# Shaping a minibinder for Mini-ribonuclease 3

The target is Mini-ribonuclease 3 from Clostridia, and the sequence used here may be a single domain of it. Its binding site is mostly helical and rich in arginine, whose side chain offers both a positive tip and a hydrocarbon stem.

Target sequence: MEESISLDFHDYITEVLNLQEVDADSYSPLVLAFIGDCVYDLVIKSMIISRGNKQVHKLHEETSRFVQASTQSLMMRTMQQHLTEEEHAIYRRGRNAKSVSPAKNQSITDYRRATGFEALLGYLYLKKDYERLMALVKAGLDSLSDM

Starting binder, 67 residues: QPPLSDEKMDLIFDFLDKAPSPALENALAALLDEDEEAFREYAAALSSPEDRELAAEMLERYERRQQ

Folding the sequences together gives this model.
Amino acid sequence: MEESISLDFHDYITEVLNLQEVDADSYSPLVLAFIGDCVYDLVIKSMIISRGNKQVHKLHEETSRFVQASTQSLMMRTMQQHLTEEEHAIYRRGRNAKSVSPAKNQSITDYRRATGFEALLGYLYLKKDYERLMALVKAGLDSLSDM
Amino acid sequence: QPPLSDEKMDLIFDFLDKAPSPALENALAALLDEDEEAFREYAAALSSPEDRELAAEMLERYERRQQ
């Protein structure tokens, strides 16, 4: 069995819960977006709490600004030029997927770009390519700061 | 309402996200020649004012090319 001190968190979940291996290439884009939403939320919340122990409602406000579809959409407009062909194909499949209506007061194009973004992150996460995942998230976050 | 094909969705987002070019305008005209009524139904169902205005601009450019 794999050495426990070298296991990443996903591997640890898999081992402790006796889960089967996941083939990321076999999943639909909306399933990829399902896990990618959680991965991105974890990254953002990790960033937010590192800035200080604040009241929870302030943490929610700060988190919402980064995870809302309009922000993810804006990040994707910058990030697209950084994608490999394989990554762009994953993003397009998530963006184009037939999905339910977006949240009230959200543009459908923002929602679709955000879904493609989350599908891409979910794919990279399940492939365990965390370096690439974080490079893309950092590039997107940096583009927001330059605005 | 029938869903747009992946090819048409790709074109819509290319138009939204890329700088204008003669190639994109020609592809847009071809898309509208094939599916003008379906595209108009898609545009009417868009919820945000920004998306509606962009779709209206696409249709206006198409109609000018037909004249």

All structures and binding outcomes here are computed, and none has been checked by experiment.

The starting binder relies mainly on helix 1. Its F13 lies against target R95, T109, R112 and R113, flanked by two aspartates: binder D10 forms a salt bridge with target R95, and binder D17 with target R77 and R113. Mutations are always in the binder, and each variant is built from, and compared with, the best design so far.

## Variant 1

Consider D6->P with L46->M, a pair predicted to leave binding about the same. Position 6 in helix 1 still only grazes target N96, while loop position 46 loses its faint contact with target I108. The binder shifts, bringing its L32 against target I108 and T109 but breaking the salt bridge from its D17 to target R77. Gains and losses may cancel, and the starting design stays.

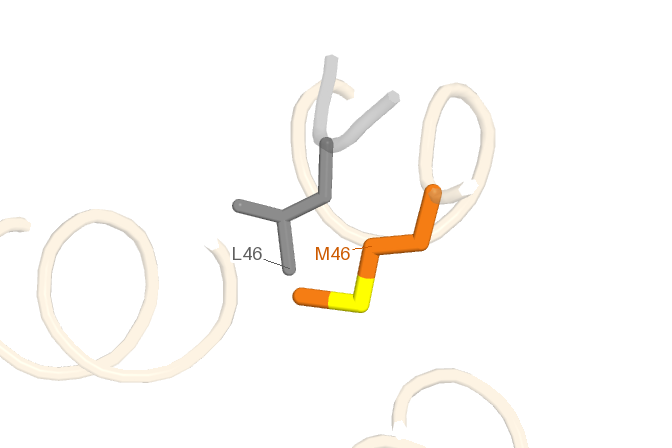
L46->M with the old binder overlaid on the new pose, the old side chain gray and the new orange; target residues, blue in close-ups, are too distant to appear. Each close-up shows one of several predicted models, with close polar atoms joined by dashes; a bond that most other predictions lack is treated as absent in the text.

## Variant 2

Adding D10->E, D17->E and D51->W is expected to make binding far weaker. The binder can no longer be placed reliably. Glutamate keeps the charge of the helix 1 aspartates but lengthens their reach, while tryptophan replaces a helix 4 residue that hydrogen-bonds to target T109. Any of these could be responsible.

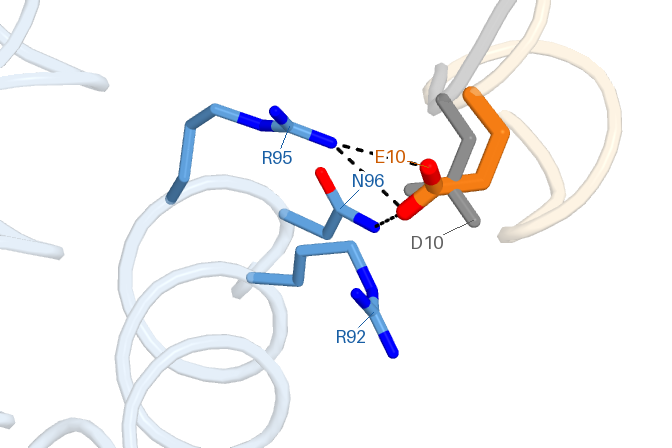
D10->E beside target R92, R95 and N96.

## Variant 3

The predicted effect of D6->A, F13->R and D51->R on binding is a large reduction, with no dependable model of the complex. Arginine at 13 would put a positive charge where the phenyl ring rests among target arginines. Repulsion is plausible, although the loss of two acidic side chains may also matter.

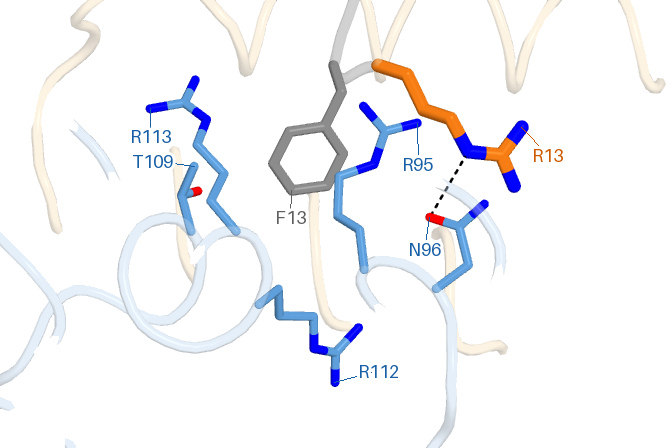
F13->R among target R95, T109, R112 and R113.

## Variant 4

M9->S with L46->S leaves the binder's modelled hold on the target about as it was. In helix 1, methionine touches target N96 and R112, whereas the shorter serine reaches only N96. Position 46 loses its marginal contact, and a shift brings binder L32 against target I108. Neither original side chain seems essential, but the starting design is retained.

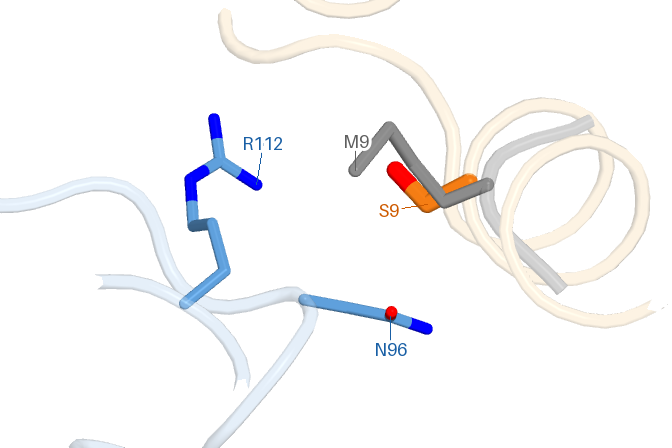
M9->S beside target N96 and R112.

## Variant 5

According to the prediction, the variant with F13->E and L16->V binds far worse than the best design so far, and its placement is uncertain. Glutamate complements the target's arginines in charge but lacks the ring's broad packing surface. Binder L16 hydrogen-bonds to target R77 through its backbone, which valine, a poorer helix former, might disturb.

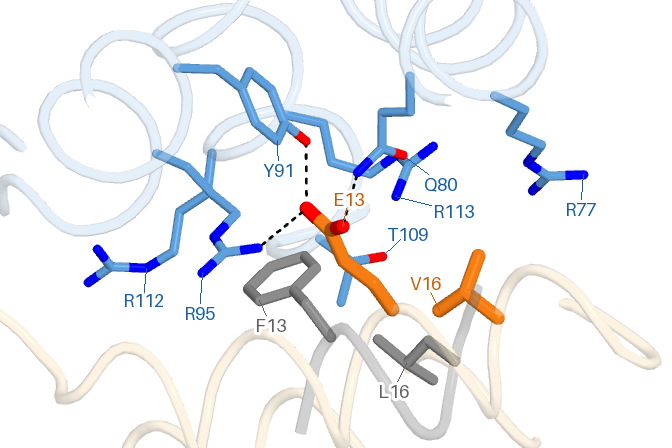
F13->E and L16->V with target R77, R95, T109, R112 and R113.

## Variant 6

Consider D6->T with D51->F, which is predicted to worsen binding and yields no trustworthy pose. Binder D6 hardly meets the target, but binder D51 makes a hydrogen bond to target T109 that a phenyl ring cannot supply. That loss may contribute, as may threonine's modest helix preference.

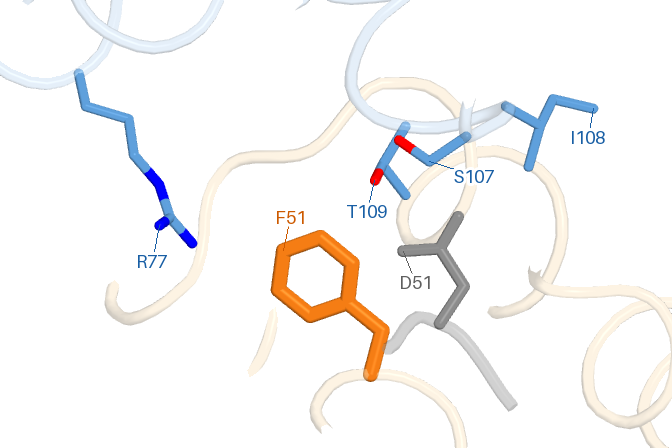
D51->F, overlaid on the earlier pose, near target R77, S107, I108 and T109.

## Variant 7

Adding M9->A, D10->L and L16->M is expected to weaken binding greatly, and no clear binding geometry emerges. Leucine can reproduce neither the salt bridge from binder D10 to target R95 nor its hydrogen bond to target N96. Alanine also offers less packing surface at 9, so the cause may be shared.

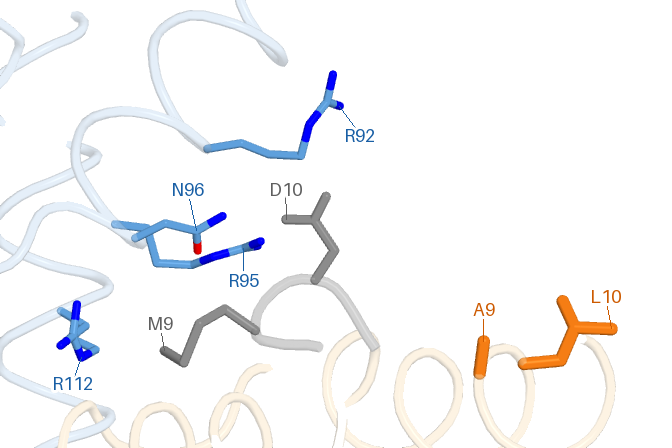
D10->L and M9->A, overlaid on the earlier pose, with target R92, R95, N96 and R112.

## Variant 8

The computed effect of M9->S and F13->Y is a large reduction in binding, leaving the pose unresolved. Because serine at 9 is tolerated in variant 4, suspicion falls on tyrosine. Its added hydroxyl may fit poorly where the plain ring nestles against the target.

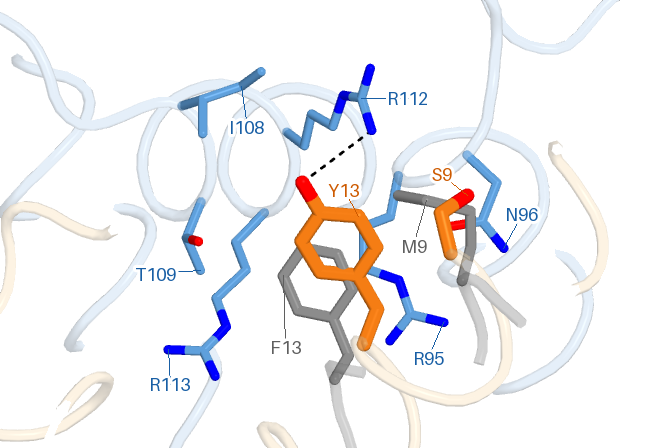
F13->Y and M9->S with target R95, N96, T109, R112 and R113.

## Variant 9

Together, M9->I, E25->K and L59->R leave the predicted hold on the target tighter. Isoleucine keeps the contact with target N96 and gives up target R112. Positions 25 in helix 2 and 59 in helix 4 make no consistent contact before or after. The binder shifts, so that its L32 rests on target I108 and T109 and its D17 gains a backbone hydrogen bond to target R77. No single mutation can be credited, and all three are carried forward.

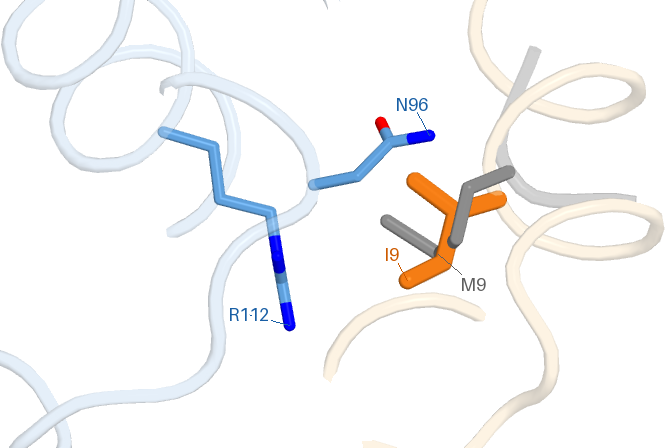
M9->I beside target N96 and R112.

## Variant 10

According to the prediction, the variant with L28->F and D33->A, both in helix 2, binds better than the best design so far. Position 28 has no lasting target contact in either form. Aspartate at 33 presses against target I108, which alanine only brushes. Removing a charge beside a hydrophobic residue may help, but the contacts do not clearly explain the gain, especially as binder D17 loses its salt bridge to target R77. Both mutations are kept.

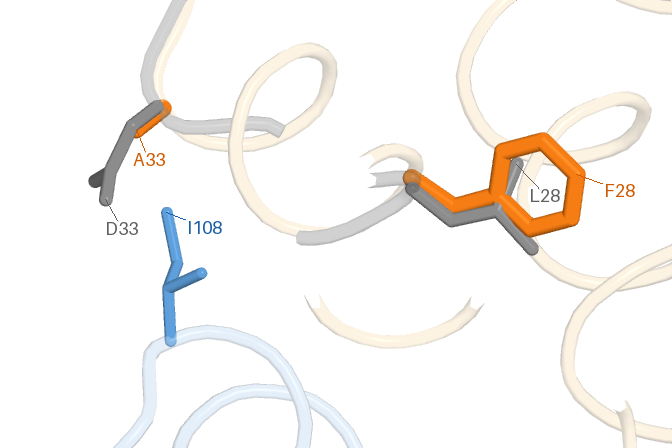
D33->A and L28->F with target I108.

## Variant 11

Consider K8->E with L32->F, which is predicted to worsen binding sharply. Position 8 in helix 1 stays out of the interface. At 32 in helix 2, phenylalanine retains leucine's contacts with target I108 and T109 and adds target R112. Binder P20 also meets target R77, and binder K25 pairs with target D110. These added contacts leave the loss unexplained.

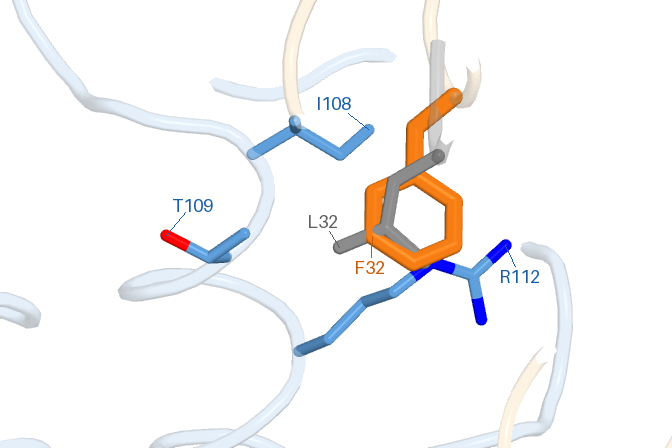
L32->F against target I108, T109 and R112.

## Variant 12

Adding L32->F with E57->R is expected to make binding much weaker. Position 57 in helix 4 has no regular target partner, and the ring at 32 again reaches target R112 as well as I108 and T109. Since variants 11 and 12 share L32->F, it is the likely cause, perhaps because a rigid ring fits less comfortably than leucine.

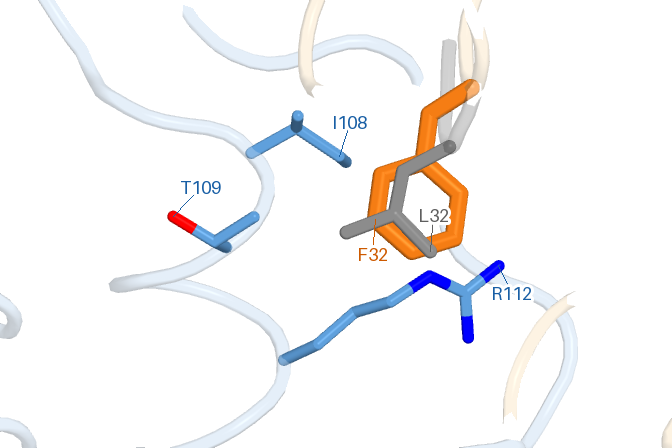
L32->F beside target I108, T109 and R112.

## Variant 13

The predicted effect of K8->E and A29->D on binding is an improvement. Alanine at 29 in helix 2 only skims the target. Aspartate hydrogen-bonds to target S107 and T109 and to the backbone of target I108 and T109, probably capping the start of a helix, where exposed amide groups welcome a negative charge. Binder K25 also gains a salt bridge to target D110. Position 8 still makes no steady contact, so A29->D is the likelier contributor, though it is not tested alone. Both mutations are carried forward.

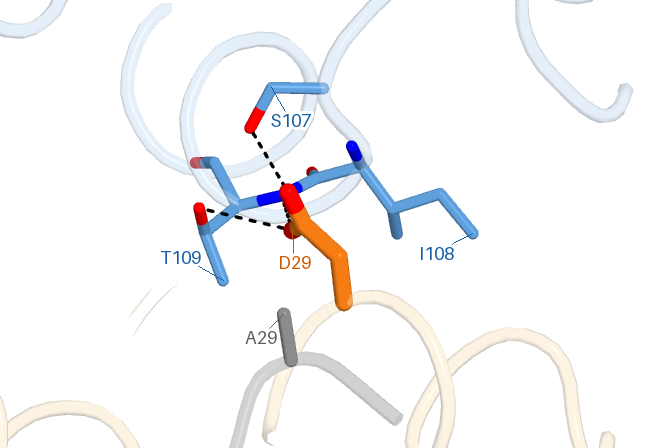
A29->D beside target S107, I108 and T109.

## Variant 14

K25->D with D29->E leaves the modelled hold far looser. Reversing the charge at 25 removes the salt bridge to target D110. Glutamate at 29 keeps aspartate's hydrogen bonds, but its length may displace the binder, whose D10 loses its salt bridge to target R92 and whose L32 parts from target T109.

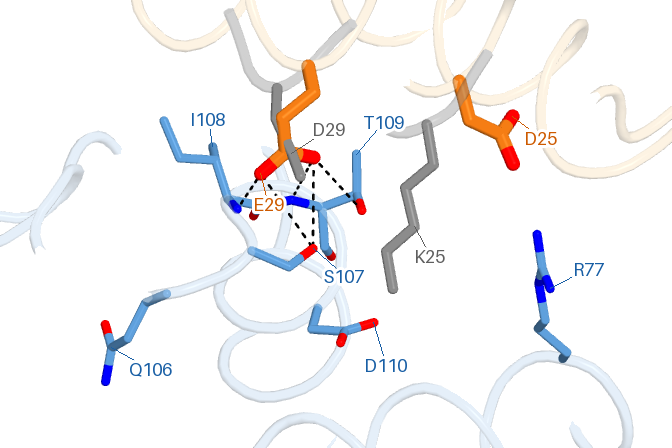
D29->E and K25->D with target S107, I108, T109 and D110.

## Variant 15

According to the prediction, the variant with F13->L and D29->A binds far worse, and its position on the target is unclear. Alanine cannot make aspartate's hydrogen bonds around target S107 and T109, and leucine offers the target's arginines no flat face. Two anchors are probably weakened at once.

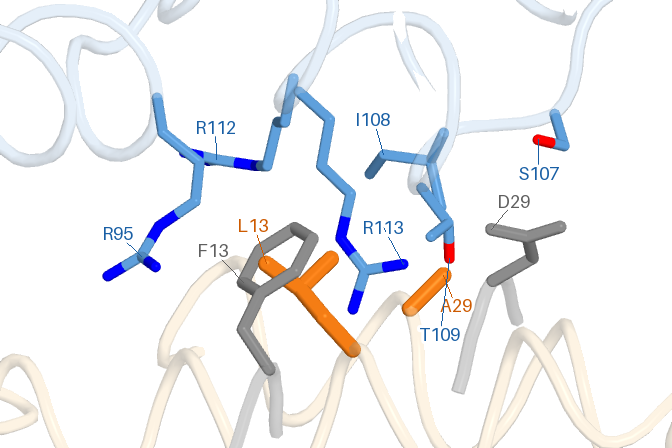
F13->L and D29->A with target R95, S107, I108, T109, R112 and R113.

## Variant 16

Consider F13->Y with A33->T, which is predicted to worsen binding greatly. Tyrosine gains a hydrogen bond to the backbone of target T109 but loses contact with target R112. Threonine brings a larger, polar side chain against target I108. The result agrees with variant 8 in disfavoring tyrosine, although neither isolates it.

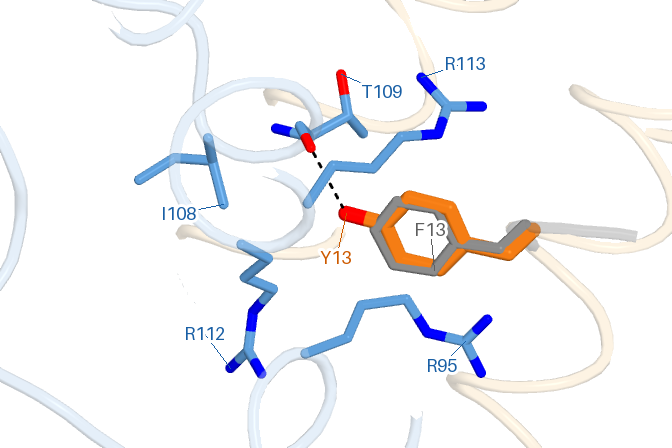
F13->Y among target R95, T109, R112 and R113.

## Variant 17

Adding D6->Q and D10->E is expected to make binding weaker. Position 6 remains peripheral. Glutamate at 10 preserves the salt bridges to target R92 and R95 and the hydrogen bond to target N96, but no longer packs closely against R92. The shorter acid may simply fit better.

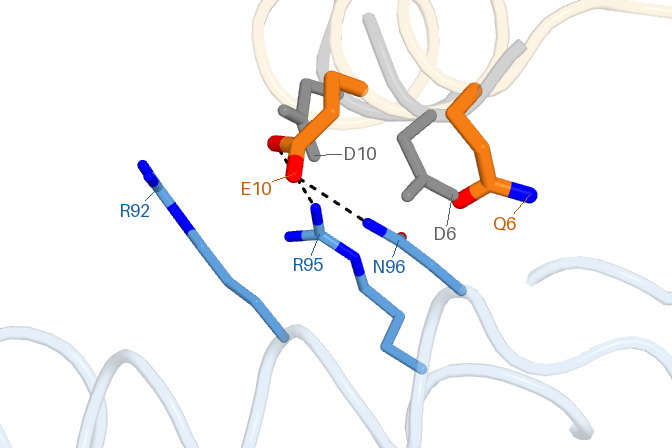
D10->E and D6->Q with target R92, R95 and N96.

## Variant 18

The computed effect of D10->E and F13->L on binding is a large reduction. Leucine keeps target R95 and R112 but loses T109 and R113. Glutamate loses the salt bridge to target R95 and the hydrogen bond to target N96. New salt bridges from binder D6 and D14 do not compensate. The steeper fall than in variant 17 suggests a cost for removing the ring.

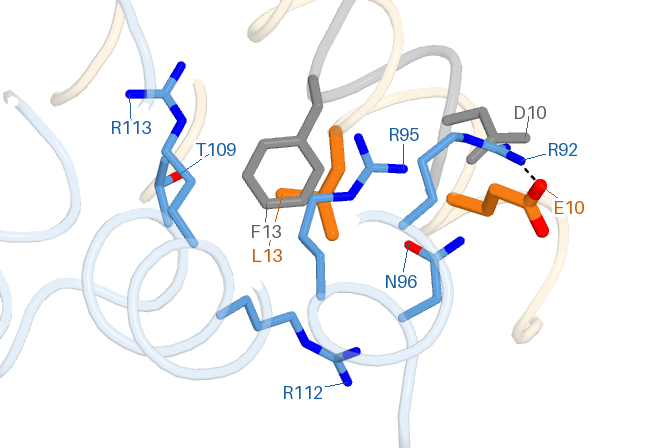
F13->L and D10->E with target R92, R95, N96, T109, R112 and R113.

## Variant 19

K25->R with A33->I leaves the predicted hold much looser. Arginine keeps the positive charge but only grazes target D110, losing lysine's salt bridge. Isoleucine presses on target I108, a chemically reasonable match that may nevertheless crowd the interface. The two effects cannot be separated.

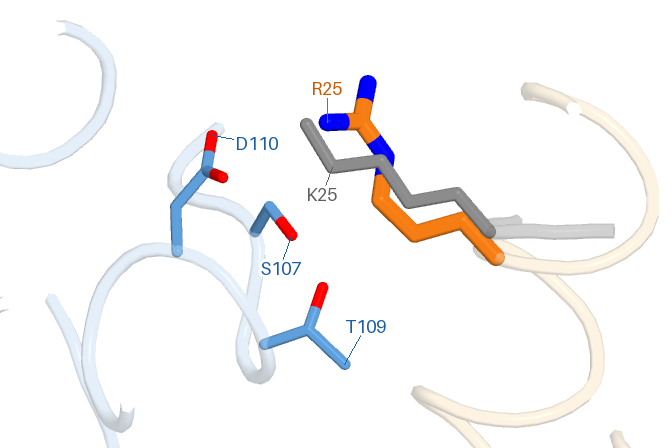
K25->R near target S107, T109 and D110.

## What the target wants from a binder

The best design overall is variant 13, predicted to bind far better than the start, with a confidently modelled interface. It carries K8->E, M9->I, E25->K, L28->F, A29->D, D33->A and L59->R.

Final sequence: QPPLSDEEIDLIFDFLDKAPSPALKNAFDALLAEDEEAFREYAAALSSPEDRELAAEMRERYERRQQ

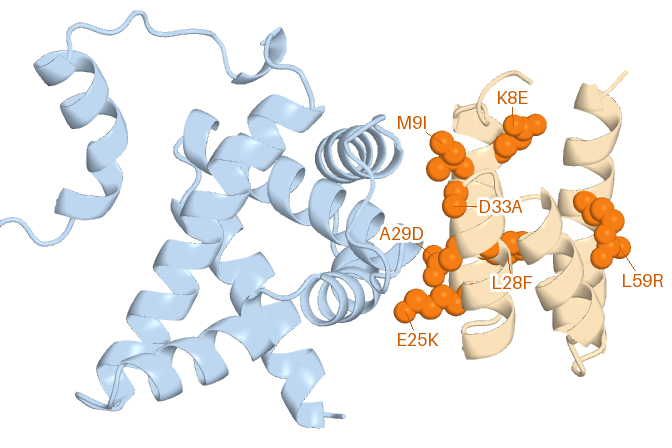
The final complex, with the target pale blue, the binder pale orange and side chains that differ from the start as orange spheres.

On binder helix 1, the predictions favor a phenyl ring between short acids. Binder F13 rests among target R95, T109, R112 and R113, binder D10 engages target R92, R95 and N96, and binder D17 engages target Q80 and R113. Binder I9, L16 and loop residue P20 add packing, with position 9 appearing fairly tolerant.

On binder helix 2, they favor aspartate at 29 to hydrogen-bond with target S107 through T109, lysine at 25 to pair with target D110, leucine at 32 to cover target I108, and a small alanine at 33.

The predictions argue against replacing binder F13, lengthening the interface aspartates, exchanging K25, or adding bulk at 32 and 33, though these lessons come from combined mutations. Fit appears to matter as much as charge on this surface, and extra contacts alone do not ensure tighter predicted binding.